User: What surface does this minibinder cover on its target, a DUF433 domain-containing protein from the Bacteroidota/Chlorobiota group?

Target sequence: MINDYIEVNPRKLGGTPVFRETRIPVYVLFDYLEEGYTVEAFLDQYDIDPDLVYGFMRALRGTFVTEEEIQA

Starting binder: SRAQAEFLSSKLSREELEDADRAVARAGTAPEQVKEIAKFEAQFVKKLDKSELSDEEDRIAAEILQRLSALKKADPGLSQEERLSLFRDLIGF

A model of the two together, with the target as the first chain:
């Protein structure tokens, strides 16, 4: 589940979604990807557990697969 | 604001702020400017992770990050001069 990897806490950046046990906003990962950087480049820049980031990406992918409904 | 610039100075050295200013000012294109602002953002976030923040400091940090995110967007109407001026206003230069 996505919530295993991110948290929303009013005492961490005003409730901005962050990776668990950090103050690294989830949107920063997407800023990196939008600029053409790899996930590995993001991980090298930040001191964050890679399992949080990869776990988040896997869980996020799963929501799009399970939420898609195709009307035949 | 003055509070945001003071908070940045509490987390980053004067040299780190001057290095960021020079890097953004020297950028020859908007994408290069944005790249330098992103590097500054990453540096700032690393300092936040090592800090215990009061509720007020945490709100200020969130505001700074939102302003940095806005500066990284390729929004029409924001020139390189405007982006530099806004970056300098944020860091207190």
């Amino acid at each position: 589940m996505i919530n295993d990897y991110i948290e929303v806490n009013p005492r961490k950046l005003g409730g901005t979604p962050v990776f668990r046990e950090t103050r690294i906003p989830v949107y920063v990962l997407f800023d990196y990807l939008e600029e053409g950087y790899t996930v590995e480049a993001f991980l090298d820049q930040y001191d964050i557990d890679p399992d949080l980031v990869y776990g988040f990406m896997r869980a996020l992918r799963g929501t799009f697969v399970t939420e898609e409904e195709i009307q035949a | 604001s003055r509070a945001q610039a003071e908070f940045l100075s509490s987390k980053l050295s004067r040299e780190e702020l001057e290095d960021a200013d020079r890097a953004v000012a020297r950028a020859g294109t908007a994408p290069e400017q944005v790249k330098e602002i992103a590097k500054f953002e990453a540096q700032f976030v690393k300092k936040l992770d090592k800090s215990e923040l009061s509720d007020e400091e945490d709100r200020i940090a969130a505001e700074i990050l939102q302003r940095l995110s806005a500066l990284k967007k390729a929004d029409p109407g924001l020139s390189q001069e405007e982006r530099l001026s806004l970056f300098r206003d944020l860091i207190g230069f």

Advisor: It covers the target's loops around L13 and R23 to P25, the helix bearing Y27 and D31, and the Q45 and Y46 patch, mainly using its third and fourth helices. All structures and binding effects here are computed predictions, not measurements. Each round alters the template, meaning the best binder so far.

User: How do A61->Y and A62->L together affect the bound state?

Advisor: They are predicted to stabilise it, and both enter the template. In helix 4, A61 only grazes target L13, whereas Y61 packs against L13 and R23 and hydrogen bonds to the R23 backbone. Position 62 keeps its L13 contact, while binder L65 loses its own. Fuller coverage of this loop surface probably helps, but neither substitution can take sole credit.

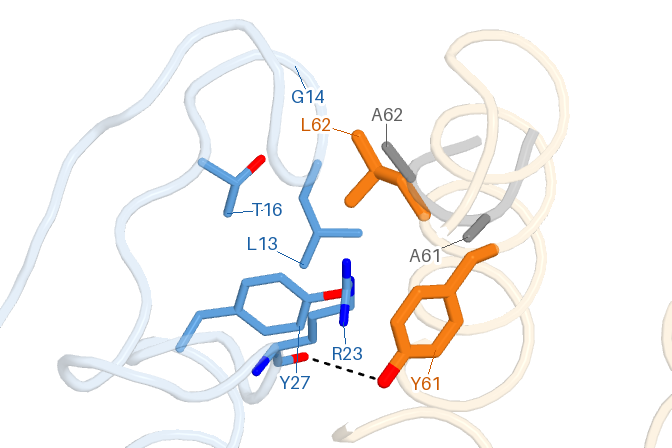
A61->Y and A62->L near target L13 and R23, with old side chains gray, new ones orange and target residues blue. In every panel, a dashed line is a polar contact in that particular model; the description keeps to bonds found in a majority of the models.

User: Give a verdict on K46->N: tighter, looser or the same?

Advisor: Much tighter, by prediction, so it joins the template. The helix 3 lysine hardly reaches target D47. Asparagine hydrogen bonds to the backbone of target Q45 and D47 and packs against Y46 and D47. Its short amide seems well placed to pair with exposed main chain.

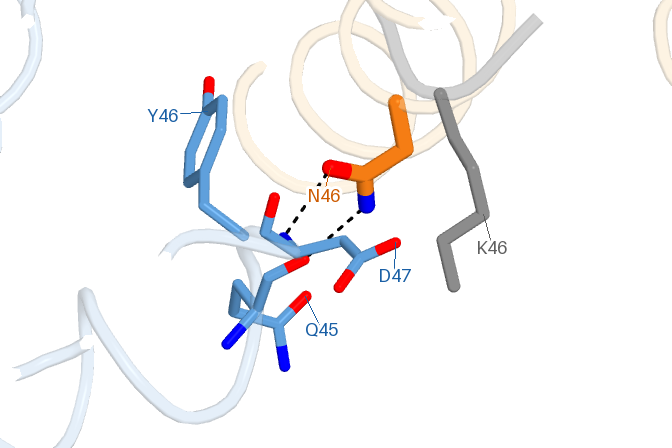
K46->N beside target Q45, Y46 and D47.

User: What does V45->E do to affinity?

Advisor: It lowers predicted affinity sharply, so valine stays. This helix 3 valine packs against target I24 and Y46. Glutamate keeps I24 and reaches R23, without forming a salt bridge, but loses Y46. Putting a charge against a nonpolar patch is probably costly.

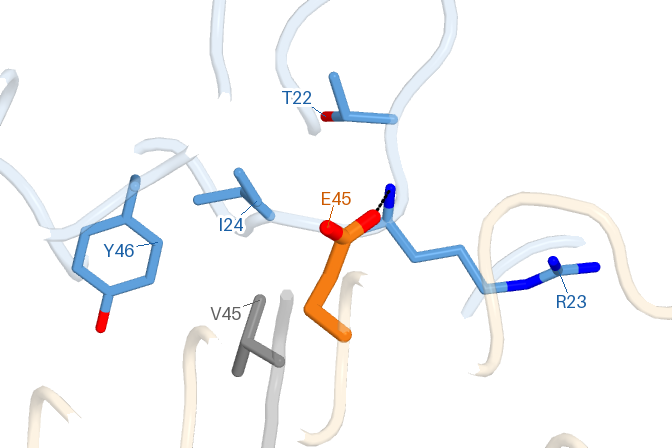
V45->E among target R23, I24 and Y46.

User: What is the impact of N46->R on the bound state?

Advisor: It is destabilised in the model, and asparagine remains. Arginine merely brushes target Q45, giving up the backbone hydrogen bonds and packing. A new backbone bond from binder L65 to target Y27 does not compensate. Like the original lysine, arginine seems poorly shaped for this spot, despite the acidic D47 nearby.

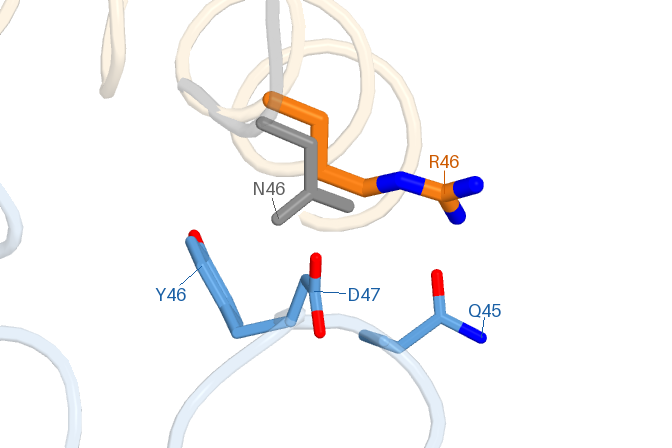
N46->R next to target Q45, Y46 and D47.

User: Is L65->R tighter, looser or the same?

Advisor: Far looser in the prediction, and it is dropped. In the current template, this helix 4 leucine rests on target L13 and P25, while arginine retains only P25. Binder D58 also loses its packing on L13, and binder E41 its hydrogen bond to target Y46. This hydrophobic surface likely suits a charged group poorly.

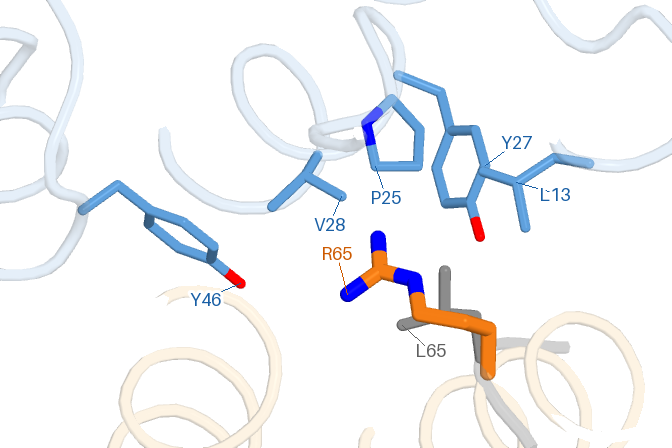
L65->R near target L13, P25 and Y27.

User: How does affinity respond to L62->R?

Advisor: Predicted affinity rises, and R62 enters the template. Both side chains pack against target L13, arginine presumably through its aliphatic stem. Elsewhere, binder E41 no longer sits close to the like-charged target D31, and binder D58 stops packing on L13. Less repulsion may help, but the contacts give no clear explanation.

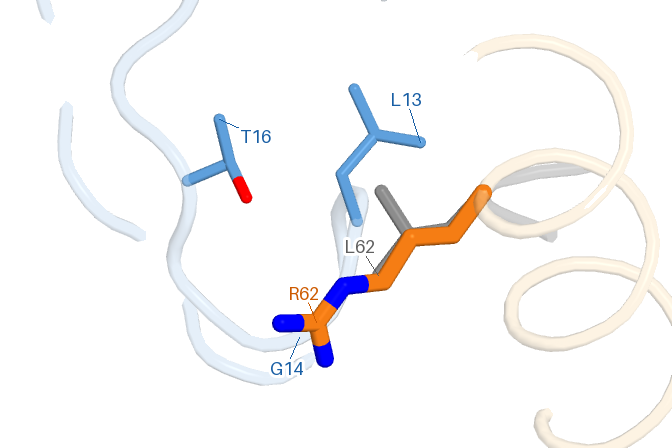
L62->R beside target L13, G14 and T16.

User: How would you characterise the bound state after V45->I?

Advisor: The prediction has it destabilised, so valine is kept. Isoleucine touches the same target residues, I24 and Y46, and binder D49 gains packing on I24. However, hydrogen bonds from binder E41 to target Y46 and binder S69 to target D31 disappear. The extra carbon may push a snug interface out of alignment.

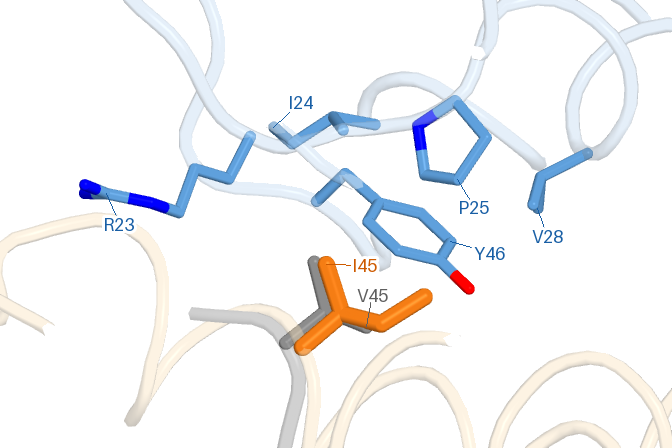
V45->I near target I24, P25 and Y46.

User: What is the verdict on S69->R?

Advisor: About the same predicted binding, which leaves the template unchanged. The helix 4 serine hydrogen bonds to target D31. Arginine forms a salt bridge there and packs against target Y27, but binder K72 loses its own packing and salt bridge with D31. One cation seems simply to replace another.

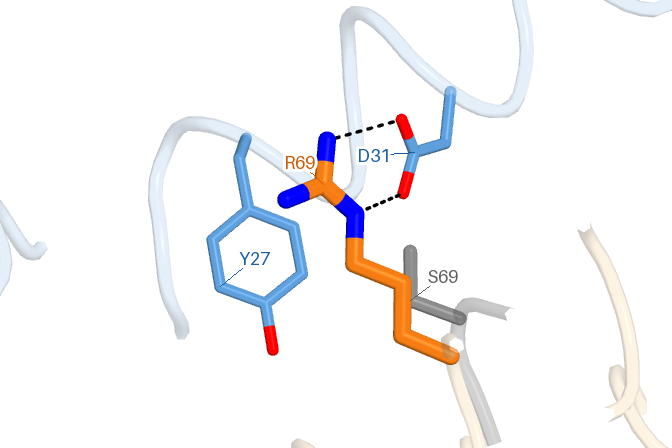
S69->R with target Y27 and D31.

User: What does K73->L do to affinity?

Advisor: It lowers computed affinity, so lysine stays. From a binder loop, K73 forms salt bridges with target D31 and E34. Leucine only skims target E34 and E35 and cannot pair with their charges, which probably outweighs the packing that binder D49 gains on target I24.

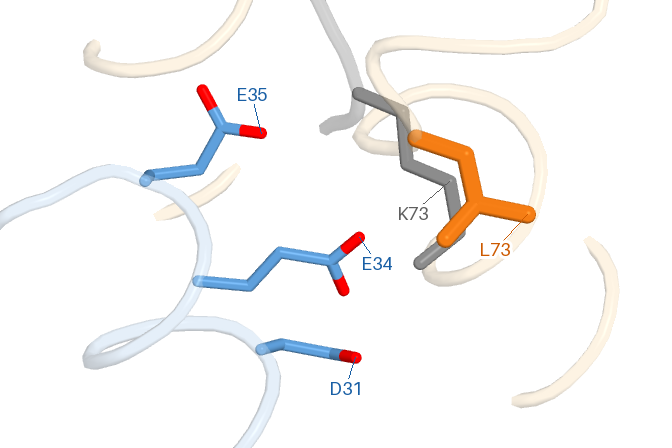
K73->L facing target D31, E34 and E35.

User: How does the bound state fare with L65->Y and K73->L combined?

Advisor: It is predicted to be strongly destabilised, and neither is kept. The template has L65 on target L13 and P25, and K73 paired with target D31 and E34. The variant cannot be placed reliably, so its contacts are unknown. Since K73->L alone costs less, the bulky tyrosine probably adds to the damage.

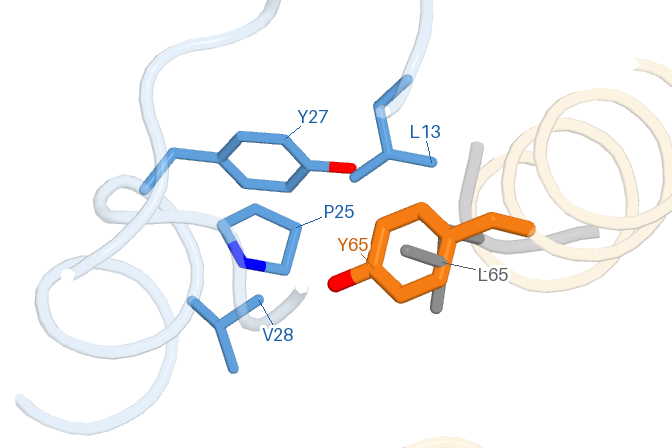
L65->Y near target L13, P25 and Y27.

User: Tighter, looser or the same for Y61->F?

Advisor: Much the same in the model, and tyrosine remains. Phenylalanine preserves the packing on target L13 and R23 but loses the hydrogen bond to the R23 backbone. Binder L48 and D49 gain backbone bonds to R23, while binder D58 loses its salt bridge with it. The ring appears to matter more than the hydroxyl.

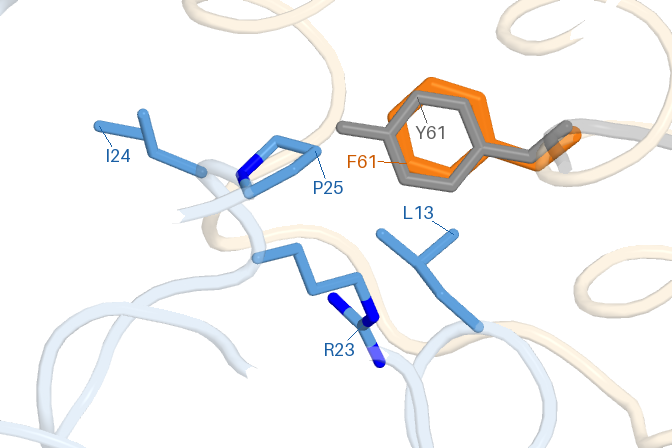
Y61->F beside target L13 and R23.

User: What happens to affinity with A38->F?

Advisor: It is predicted to rise, and F38 joins the template. The helix 3 alanine scarcely contacts target Y32, whereas phenylalanine packs against target D31, Y32, E35 and Y37. The ring likely fills unused space beside the tyrosines, outweighing the lost hydrogen bond from binder S69 to target D31.

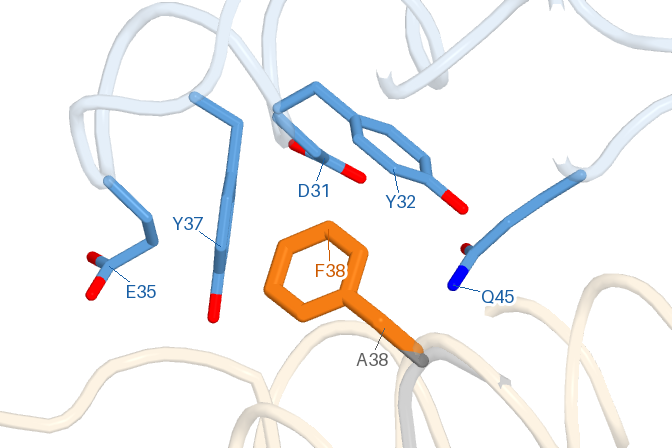
A38->F among target D31, Y32, E35 and Y37.

User: What impact does N46->Q have on the bound state?

Advisor: The modelled complex is less stable, so asparagine stays. Glutamine keeps the backbone hydrogen bonds to target Q45 and D47 and the packing on target Y46, but no longer packs against D47. Binder E41 gains contact with target V28. With the amide unchanged, the added length is the likely problem.

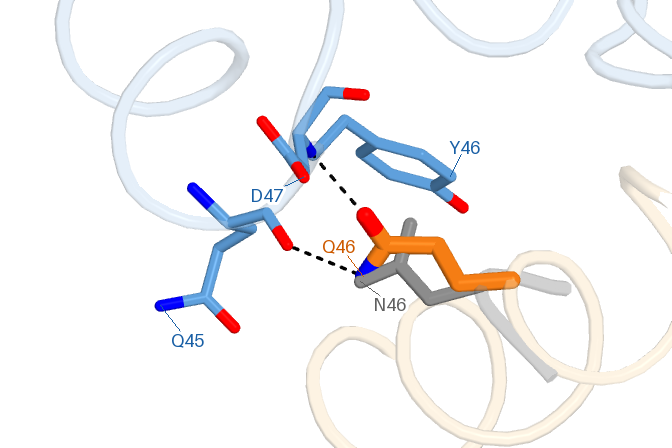
N46->Q alongside target Q45, Y46 and D47.

User: Give a verdict on A42->F together with R62->N.

Advisor: Much looser, as predicted, and both are discarded. In helix 3, F42 packs against target Q45 and Y46 as alanine does. N62 keeps the L13 contact and adds a bond to its backbone, and binder S69 regains target D31. Yet binder V45 loses target I24, and binder N46 stops packing on target Y46 and D47. Crowding by the ring is plausible, though this round cannot separate the substitutions.

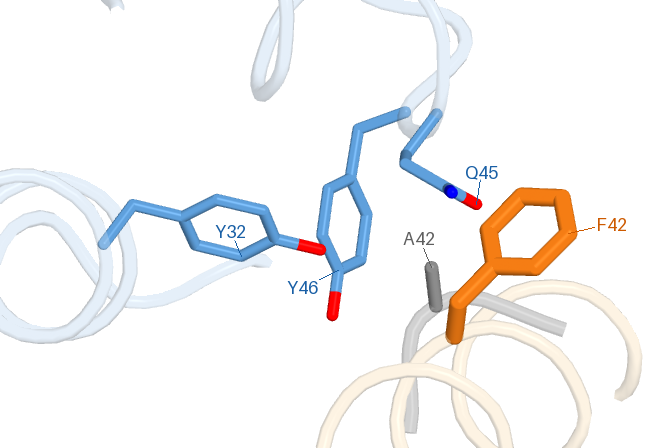
A42->F near target Y32, Q45 and Y46.

User: What does A42->Q alone do to affinity?

Advisor: Predicted affinity falls steeply, so alanine is retained. Glutamine keeps the packing and adds a hydrogen bond to the target Q45 backbone, while binder E41 and S69 gain contacts. But binder V45 loses target I24, N46 loses packing on target D47, and Y61 loses its bond to target R23. A larger residue here seems to wedge its neighbours away.

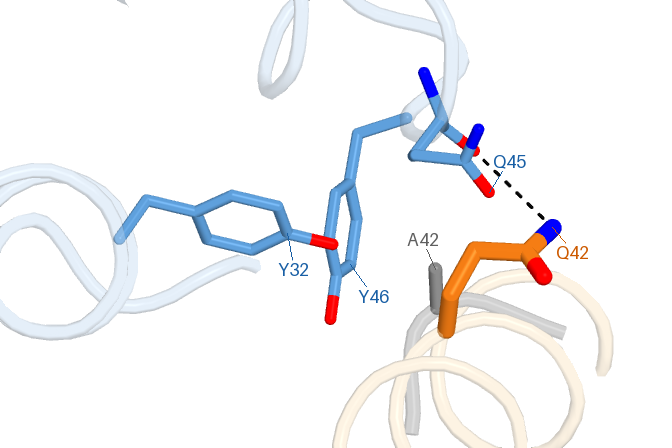
A42->Q near target Y32, Q45 and Y46.

User: How do K39->T and Y61->F together affect the bound state?

Advisor: It is essentially unaltered in the prediction, and the template stands. In helix 3, K39 hardly meets target Q45, while threonine hydrogen bonds to it. F61 again keeps its packing without the bond to target R23, and binder E41 gains target V28. As Y61->F alone changes little, the threonine's bond probably adds little too.

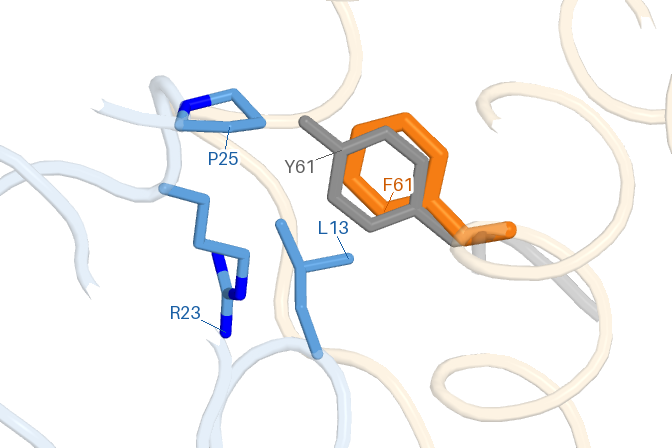
Y61->F with target L13, R23 and P25.

User: Is E52->N tighter, looser or the same?

Advisor: Predicted binding is about the same, so glutamate stays. This loop residue only brushes target R23, and asparagine makes no consistent contact. There seems to be little here to lose.

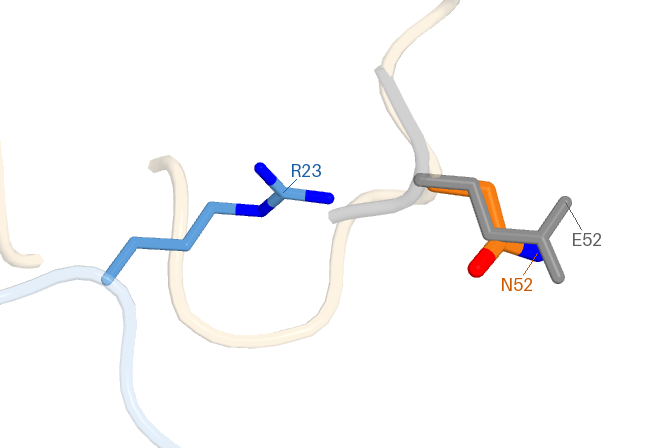
E52->N near target R23.

User: Which design is best overall?

Advisor: The template formed by adding A38->F. It carries F38, N46, Y61 and R62, has a confidently modelled interface, and is predicted to bind far better than the start.

Final binder: SRAQAEFLSSKLSREELEDADRAVARAGTAPEQVKEIFKFEAQFVNKLDKSELSDEEDRIYREILQRLSALKKADPGLSQEERLSLFRDLIGF

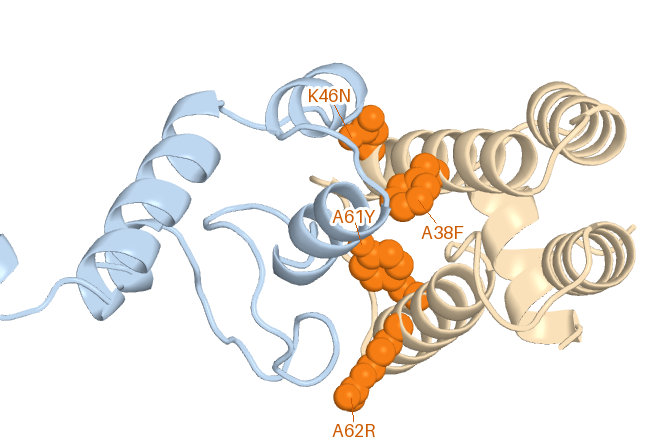
The final complex, with the target pale blue, the binder pale orange and side chains that differ from the start as orange spheres.

User: So what does this target want from a binder?

Advisor: Along helix 3, the predictions favor an aromatic ring at 38 against target Y32 and Y37, a small alanine at 42, valine at 45 on target I24 and Y46, and asparagine at 46 for the backbone of target Q45 and D47.

Along helix 4, they favor tyrosine or phenylalanine at 61 over target L13 and R23, arginine over leucine at 62, and leucine at 65 on target L13 and P25. Binder D49, S51 and D58 supply polar contacts around target R23, though they go untested. Lysines at 72 and 73 suit the target's acidic patch around D31.

The predictions argue against extra bulk at 42 or 45, the charged residues tried at 45 and 65, probably tyrosine at 65, longer side chains at 46, and leucine in place of the charge at 73. An added hydrogen bond or salt bridge offers little modelled benefit when it displaces existing contacts.